Substitutions in a minibinder designed against desulfoferrodoxin

The target was desulfoferrodoxin from Eubacteriales, an iron protein that reduces superoxide. Its binding site consisted largely of loops, including those around Ala42, Ala71 and Leu117, with strand residues Arg5 and Tyr114 alongside.

Target sequence, possibly a single domain: MLFYRCSRCGNFITFLTEKTAVTPVCCGETMTELTANTTDAAQEKHVPVLERSGNTVTVRVGSAAHPMLDAHYIRFIILETNKGYQKRDLKPNEAPCAVFALAEGEEPTAAYEYCNLHGLWRAEL

Starting binder, a helical protein of 86 residues: NDEELFERMMSIIEDVGDEVFGGVSKKEKEEFRKFLREEFNTVRRIMENQPITFEQFRAMQREIFEMAKEKGGVPAYYKIMKDMLR

Co-folded model of the target and the binder:
């Protein structure tokens, strides 16, 4: 998946279909692609951990539980699959975790998480 | 510029500290300034990577100061801030 962000207003997008050669503009500037796993922050709190049990995938953020404070929390978790993706929004005071059900023929491939301070993080299965 | 950013952030920290604790000493304000000076590069990098308004920064500082008030006062503020910056 491709993720883009406005450095001015914080608009955050992905493309529902393949991106064209044109990069969107927001607040008078070309939006910036977010590259996963590139911020200088604690890896053990941010790299998502995926665990499959039957038709259920649990994604925890991370091997050490990330804080879920208003000032510092995981905004969402995405499970990427061969059929698309599933997204779970998280709020402060929730566990830094999401549980996903797999449809028949749906195979999990990766997970993303987004920290409001430390950016985008990804792990593959 | 970096010095304007630093002074604006310091003004917010001092105001919120005064609001939450009902007053903060001149010595404590000097220590907040020392702390922010030491951590300034990390804070600036976070703000450049994630667009945080000064209003959002104020709300964040209020949450941290209120947690600190419950957990041991001014010394706890520094522990909470250091953890947040990682």
């Amino acid at each position: 998946m491709l993720f883009y962000r406005c450095s001015r207003c914080g608009n955050f997008i992905t493309f529902l279909t393949e991106k064209t050669a044109v990069t969107p503009v927001c607040c008078g500037e070309t939006m910036t692609e977010l590259t996963a796993n590139t911020t200088d922050a604690a890896q053990e709190k941010h790299v998502p951990v995926l665990e499959r049990s039957g038709n259920t995938v649990t994604v925890r953020v991370g091997s050490a539980a990330h804080p879920m404070l208003d000032a510092h929390y995981i905004r969402f978790i995405i499970l990427e699959t061969n059929k698309g993706y599933q997204k779970r929004d998280l709020k402060p005071n929730e566990a830094p975790c999401a549980v996903f059900a797999l449809a028949e023929g749906e195979e999990p491939t990766a997970a993303y998480e987004y920290c409001n301070l430390h950016g985008l993080w990804r792990a593959e299965l | 510029n970096d010095e304007e950013l630093f002074e604006r952030m310091m003004s917010i920290i001092e105001d919120v500290g005064d609001e939450v604790f009902g007053g903060v000493s001149k010595k404590e304000k000097e220590e907040f300034r020392k702390f922010l000076r030491e951590e300034f590069n990390t804070v600036r990098r976070i703000m450049e990577n994630q667009p945080i308004t000064f209003e959002q920064f104020r709300a964040m500082q209020r949450e941290i100061f209120e947690m600190a008030k419950e957990k041991g006062g001014v010394p706890a503020y520094y522990k909470i801030m250091k953890d947040m910056l990682r």

All structures and binding effects described here were predicted by computation, and none was measured in a laboratory. Each step altered the best design so far, called the reference, and was compared with it.

Step 1 changed binder glutamine 50 to tyrosine. The glutamine had hydrogen-bonded to target Arg5 and Tyr114 and rested against Asn116 and Leu117. Predicted affinity decreased sharply. No reliable binding arrangement emerged, perhaps because a rigid ring could not reproduce the bonds of the slender amide.

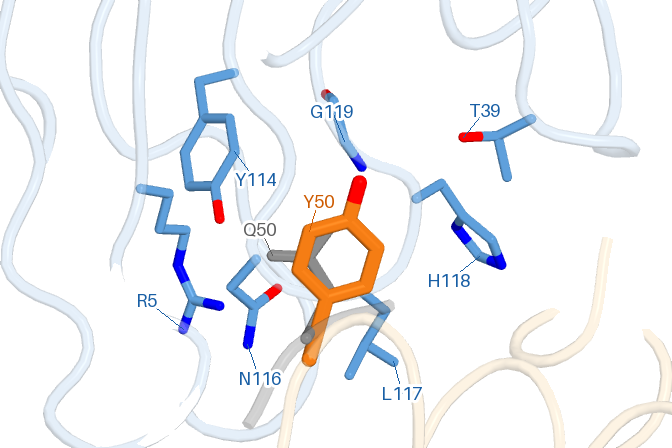
Glutamine 50 to tyrosine near target Arg5, Tyr114, Asn116 and Leu117, with the old side chain gray, the new one orange and target residues blue. Dashes in these pictures mark polar contacts in a single prediction; some don't hold up in repeat predictions, and the text doesn't count them.

Step 2 combined aspartate 83 to glutamate with arginine 86 to lysine. Binder Asp83 had made a backbone hydrogen bond with target Lys45, while Arg86 lay against target Ala42, bonded backbone to backbone. The predicted effect was strongly negative. The complex became uncertain even though both charges were preserved, and neither substitution could be blamed individually.

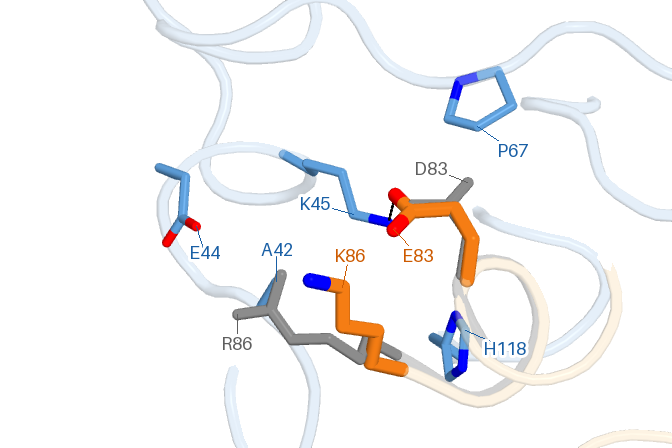
Aspartate 83 to glutamate and arginine 86 to lysine, near target Ala42, Lys45 and Pro67.

In step 3, arginine 86 to tyrosine replaced the binder's terminal residue beside target Ala42. Predicted affinity decreased, and the binder's placement was unclear. Tyrosine could in principle make the same backbone bond, so arginine's shape or charge may have mattered.

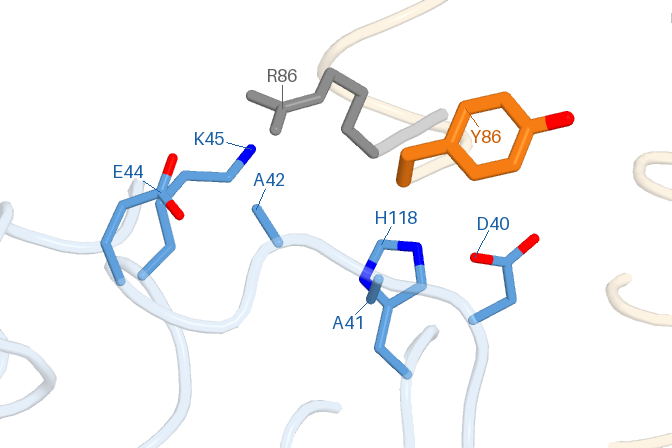
Arginine 86 to tyrosine, near target Ala42, Glu44 and Lys45.

Step 4 paired isoleucine 46 to arginine with leucine 85 to isoleucine. Binder Ile46 had packed against target Leu117, and Leu85 only grazed His118. A large decrease in predicted affinity followed, with no dependable model of the complex. A charge beside leucine was a plausible cause, although the substitutions were not separated.

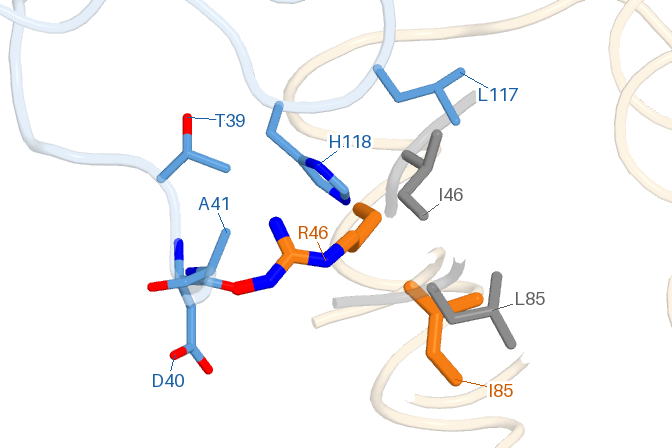
Isoleucine 46 to arginine and leucine 85 to isoleucine, near target Leu117 and His118.

Step 5 changed isoleucine 46 to methionine, again at the contact with target Leu117. The predicted effect was negative, leaving the binding geometry unresolved. Methionine is also hydrophobic, which suggested that the position depended on isoleucine's compact, branched shape.

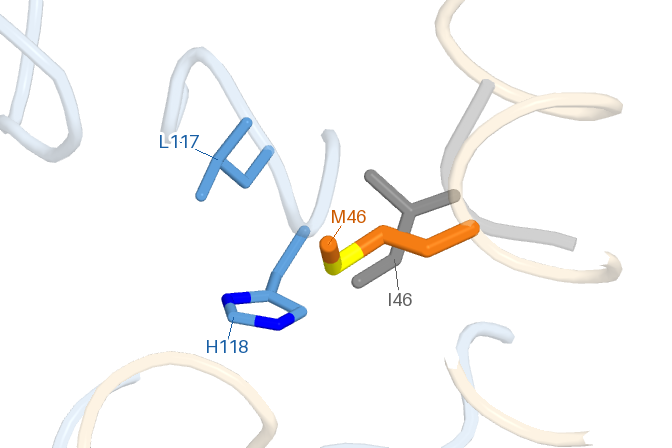
Isoleucine 46 to methionine, beside target Leu117 and His118.

Step 6, leucine 85 to threonine, altered the binder residue that brushed target His118. Predicted affinity fell, and no convincing complex formed. So light a contact hardly explained the loss, but leucine may have supported the binder's fourth helix, which β-branched residues suit less well.

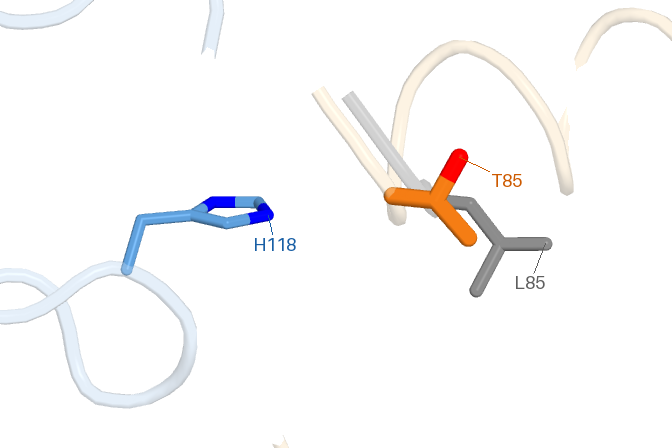
Leucine 85 to threonine, beside target His118.

Step 7 changed glutamate 63 to leucine. This third-helix residue had packed against target Leu69 and Asp70 and hydrogen-bonded to the backbone of Asp70 and Ala71, despite sharing the charge of Asp70. The predicted effect was negative and large, and the binder could not be placed reliably. Leucine removed the like charge but also the hydrogen-bonding group, which was probably worth more.

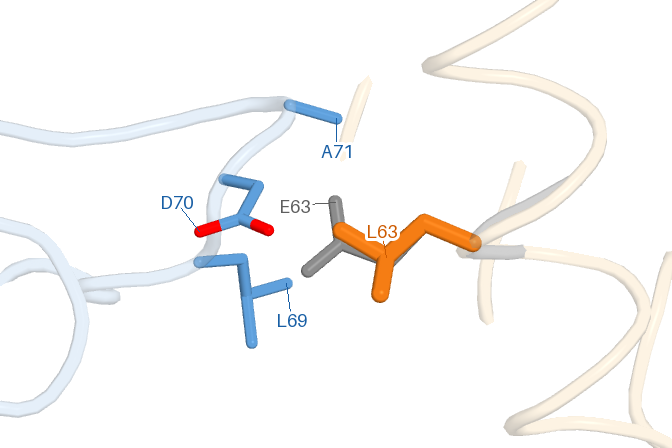
Leucine replacing glutamate 63, laid onto the earlier design's pose beside target Leu69, Asp70 and Ala71.

Step 8 took isoleucine 52 to phenylalanine, at a binder loop position only marginally touching target Leu117. Predicted affinity was essentially unchanged, and the reference was kept. The ring found no consistent partner, and binder Gln50 lost its packing against target Asn116, so the extra bulk apparently offered little.

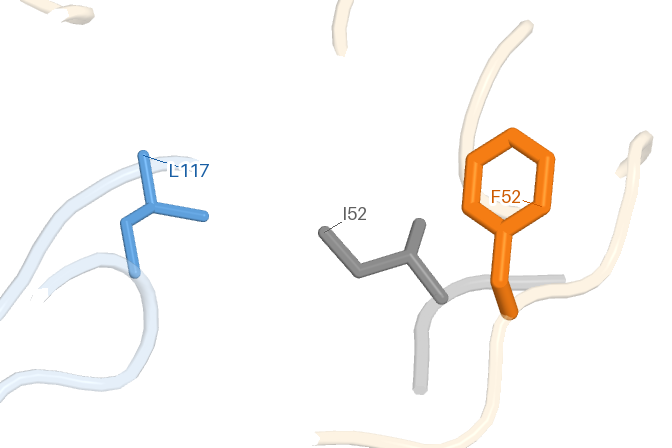
Isoleucine 52 to phenylalanine, near target Leu117.

In step 9, glutamate 63 to glutamine revisited the residue bonded to the backbone of target Asp70 and Ala71. Predicted affinity decreased, with no trustworthy placement. Glutamine has nearly the same shape, so together with the leucine result this suggested that the target loop favored a carboxylate, a strong acceptor for backbone NH groups.

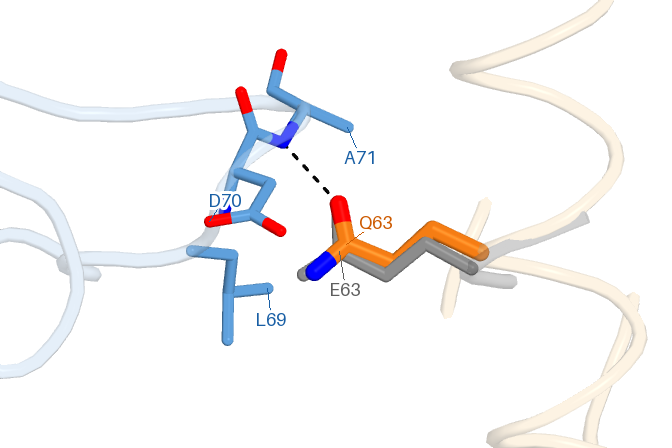
Glutamate 63 to glutamine, beside target Leu69, Asp70 and Ala71.

Step 10 changed methionine 84 to lysine. The methionine, on the binder's fourth helix, had nestled against target Ala71, His72 and Leu117. The predicted effect was heavily negative. The complex was poorly defined, probably because burying a charge against this largely nonpolar patch was costly.

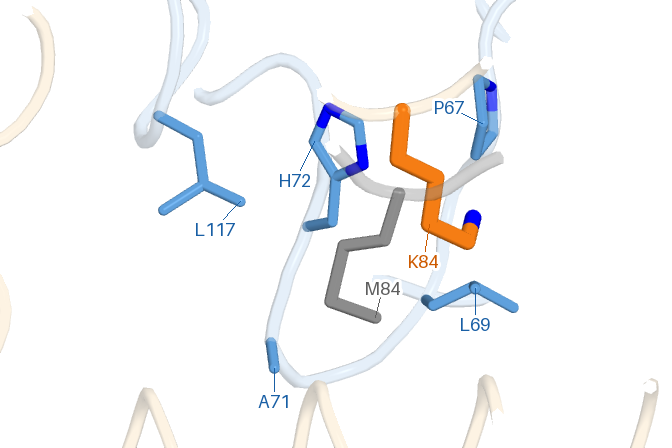
Methionine 84 to lysine, among target Ala71, His72 and Leu117.

Step 11, arginine 86 to glutamate, reversed the charge of the binder residue lying on target Ala42. Predicted affinity declined, and the binding arrangement was uncertain. Like tyrosine, glutamate lacked arginine's long, positive side chain, though the known contacts did not show why that mattered.

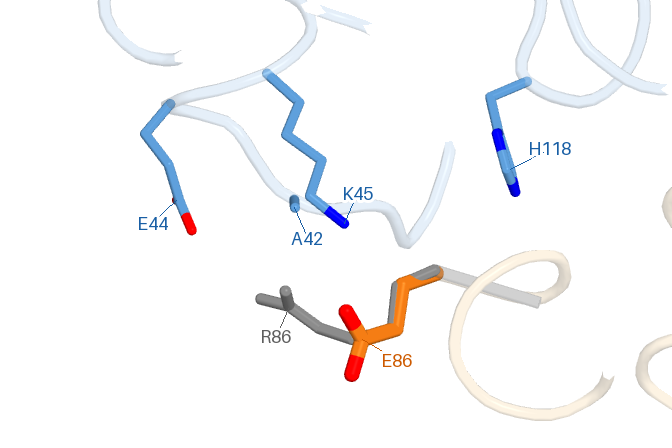
Arginine 86 to glutamate, near target Ala42, Glu44 and Lys45.

Step 12 changed leucine 85 to glutamine at the glancing contact with target His118. The predicted effect was negative, again without a settled complex. Glutamine suits helices well, so the loss of hydrophobic bulk better explained what it shared with threonine.

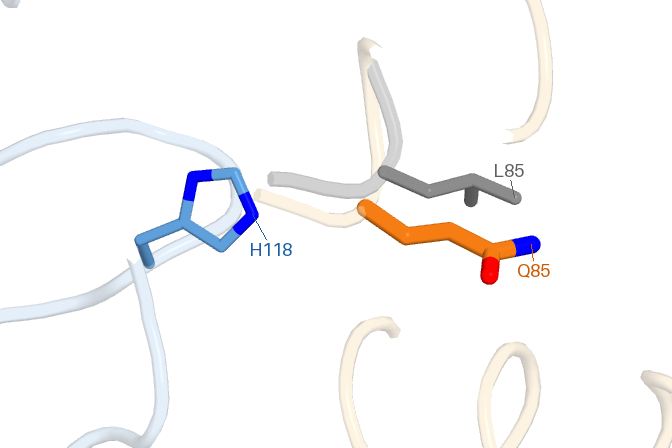
Leucine 85 to glutamine, beside target His118.

Step 13 changed proline 51 to lysine, in the binder loop that lay against target Ser7 and Arg8. Predicted affinity increased, and this design became the reference. Lysine kept the contact with Ser7 but not Arg8. With no new partner to account for it, the gain may have come from releasing proline's constraint on the backbone.

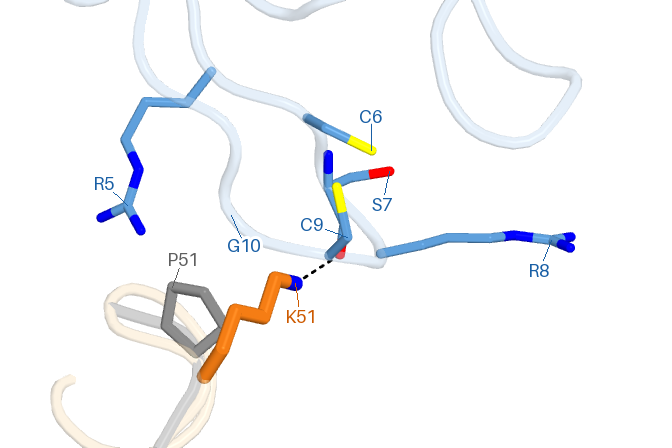
Proline 51 to lysine, near target Arg5, Ser7 and Arg8.

Step 14 joined isoleucine 46 to leucine with methionine 84 to serine. Both original residues had touched target Leu117, and binder Met84 also met Ala71 and His72. Predicted affinity decreased steeply, and no clear binding mode remained. Serine probably left the nonpolar patch uncovered, but the leucine may also have contributed.

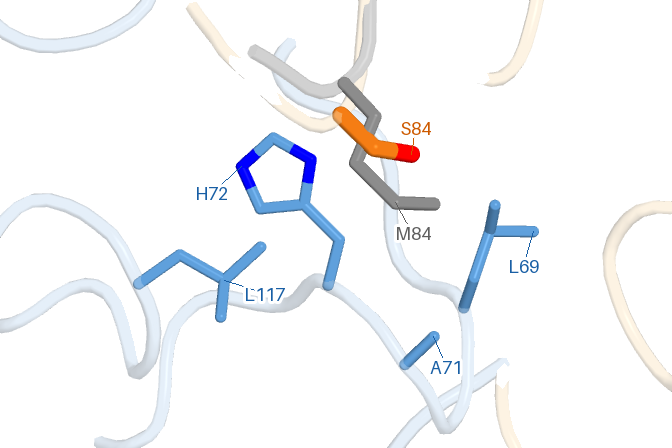
Methionine 84 to serine, near target Ala71, His72 and Leu117.

Step 15 combined methionine 67 to valine with methionine 84 to tryptophan. Binder Met67 had rested on target Leu69, and Met84 on Ala71, His72 and Leu117. The predicted effect was strongly positive, and both substitutions entered the reference. Val67 scarcely reached Leu69, while Trp84 packed against Ala71 and Leu117 and made a backbone hydrogen bond with target His118. Binder Asp83 gained packing against target Pro67, and Arg86 a backbone bond with His118. The broad ring may have seated the binder's end more snugly, although its contribution was not isolated from the valine's.

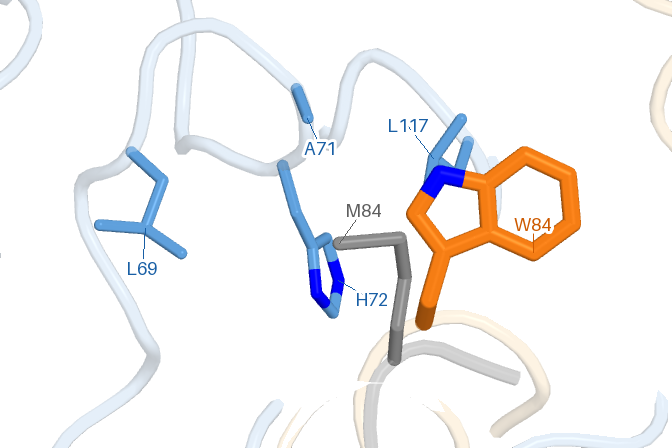
Methionine 84 to tryptophan, among target Leu69, Ala71, His72 and Leu117.

In step 16, lysine 51 to glycine removed the binder side chain resting on target Ser7. Predicted affinity increased, making this the new reference. Gly51 hardly met Ser7, but binder Asn49 and Gln50 gained backbone hydrogen bonds with target Arg5. As with the replacement of proline, greater backbone freedom was a likely explanation.

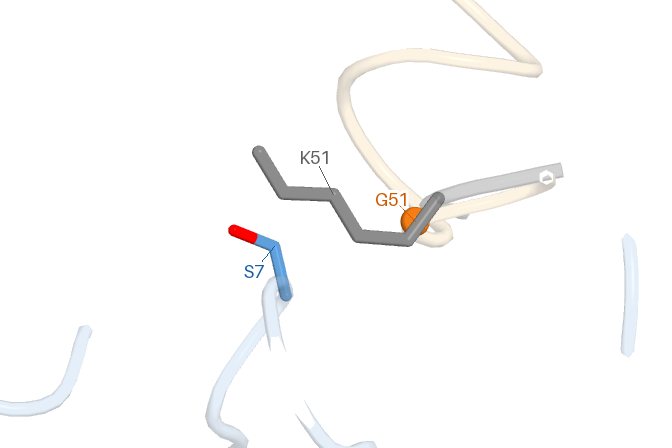
Lysine 51 to glycine, beside target Ser7.

Step 17 paired isoleucine 46 to leucine with tryptophan 84 to phenylalanine. Both residues had contacted target Leu117, and the tryptophan also lay on Ala71 and had a backbone bond with His118. Predicted affinity decreased greatly. The replacements kept these contacts, Phe84 additionally reached target Leu69 and His72, and binder Met60 met Leu117. However, binder Asn49 lost its bond with target Arg5, Gln50 its packing against Asn116, and Asp83 a salt bridge with Lys45. The added packing apparently did not offset these losses, which could not be assigned to either substitution alone.

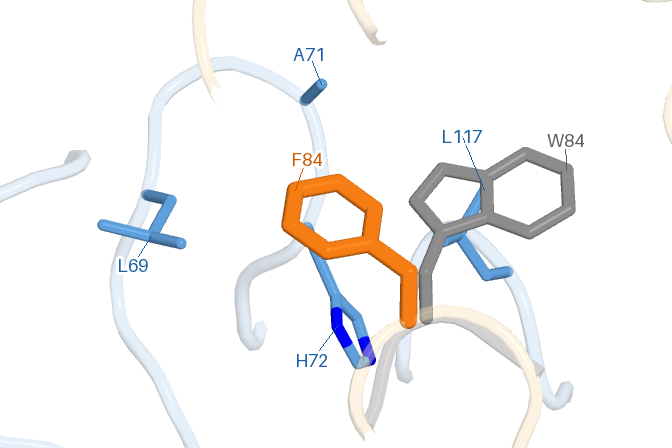
Tryptophan 84 to phenylalanine, among target Leu69, Ala71, His72 and Leu117.

The best design overall was that of step 16, which differed from the start by proline 51 to glycine, methionine 67 to valine and methionine 84 to tryptophan. Its interface was modelled with confidence, and its predicted affinity was far above that of the starting binder.

Final binder: NDEELFERMMSIIEDVGDEVFGGVSKKEKEEFRKFLREEFNTVRRIMENQGITFEQFRAMQREIFEVAKEKGGVPAYYKIMKDWLR

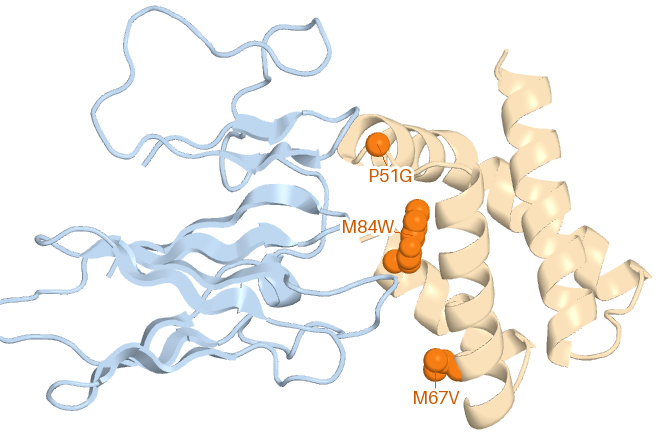
The final complex, with the target pale blue, the binder pale orange and side chains that differ from the start as orange spheres.

The predictions favored a hydrophobic center over target Ala71 and Leu117, supplied by binder Ile46, Met60 and a large nonpolar residue at 84, with tryptophan doing best when accompanied by Val67. Around it they favored specific polar partners: Gln50 for target Arg5 and Tyr114, a carboxylate at 63 for the backbone of Asp70 and Ala71, and Asp83 for Lys45. Flexible glycine was preferred at 51, and Leu85 and Arg86 were best retained, holding backbone bonds with target His118 and, for the arginine, Ala42. The predictions argued against a charge at 84, polar residues at 85, an aromatic ring at 50 and neutralizing Glu63. Every design that replaced Ile46 also fared worse, so even conservative substitutions at this interface called for caution.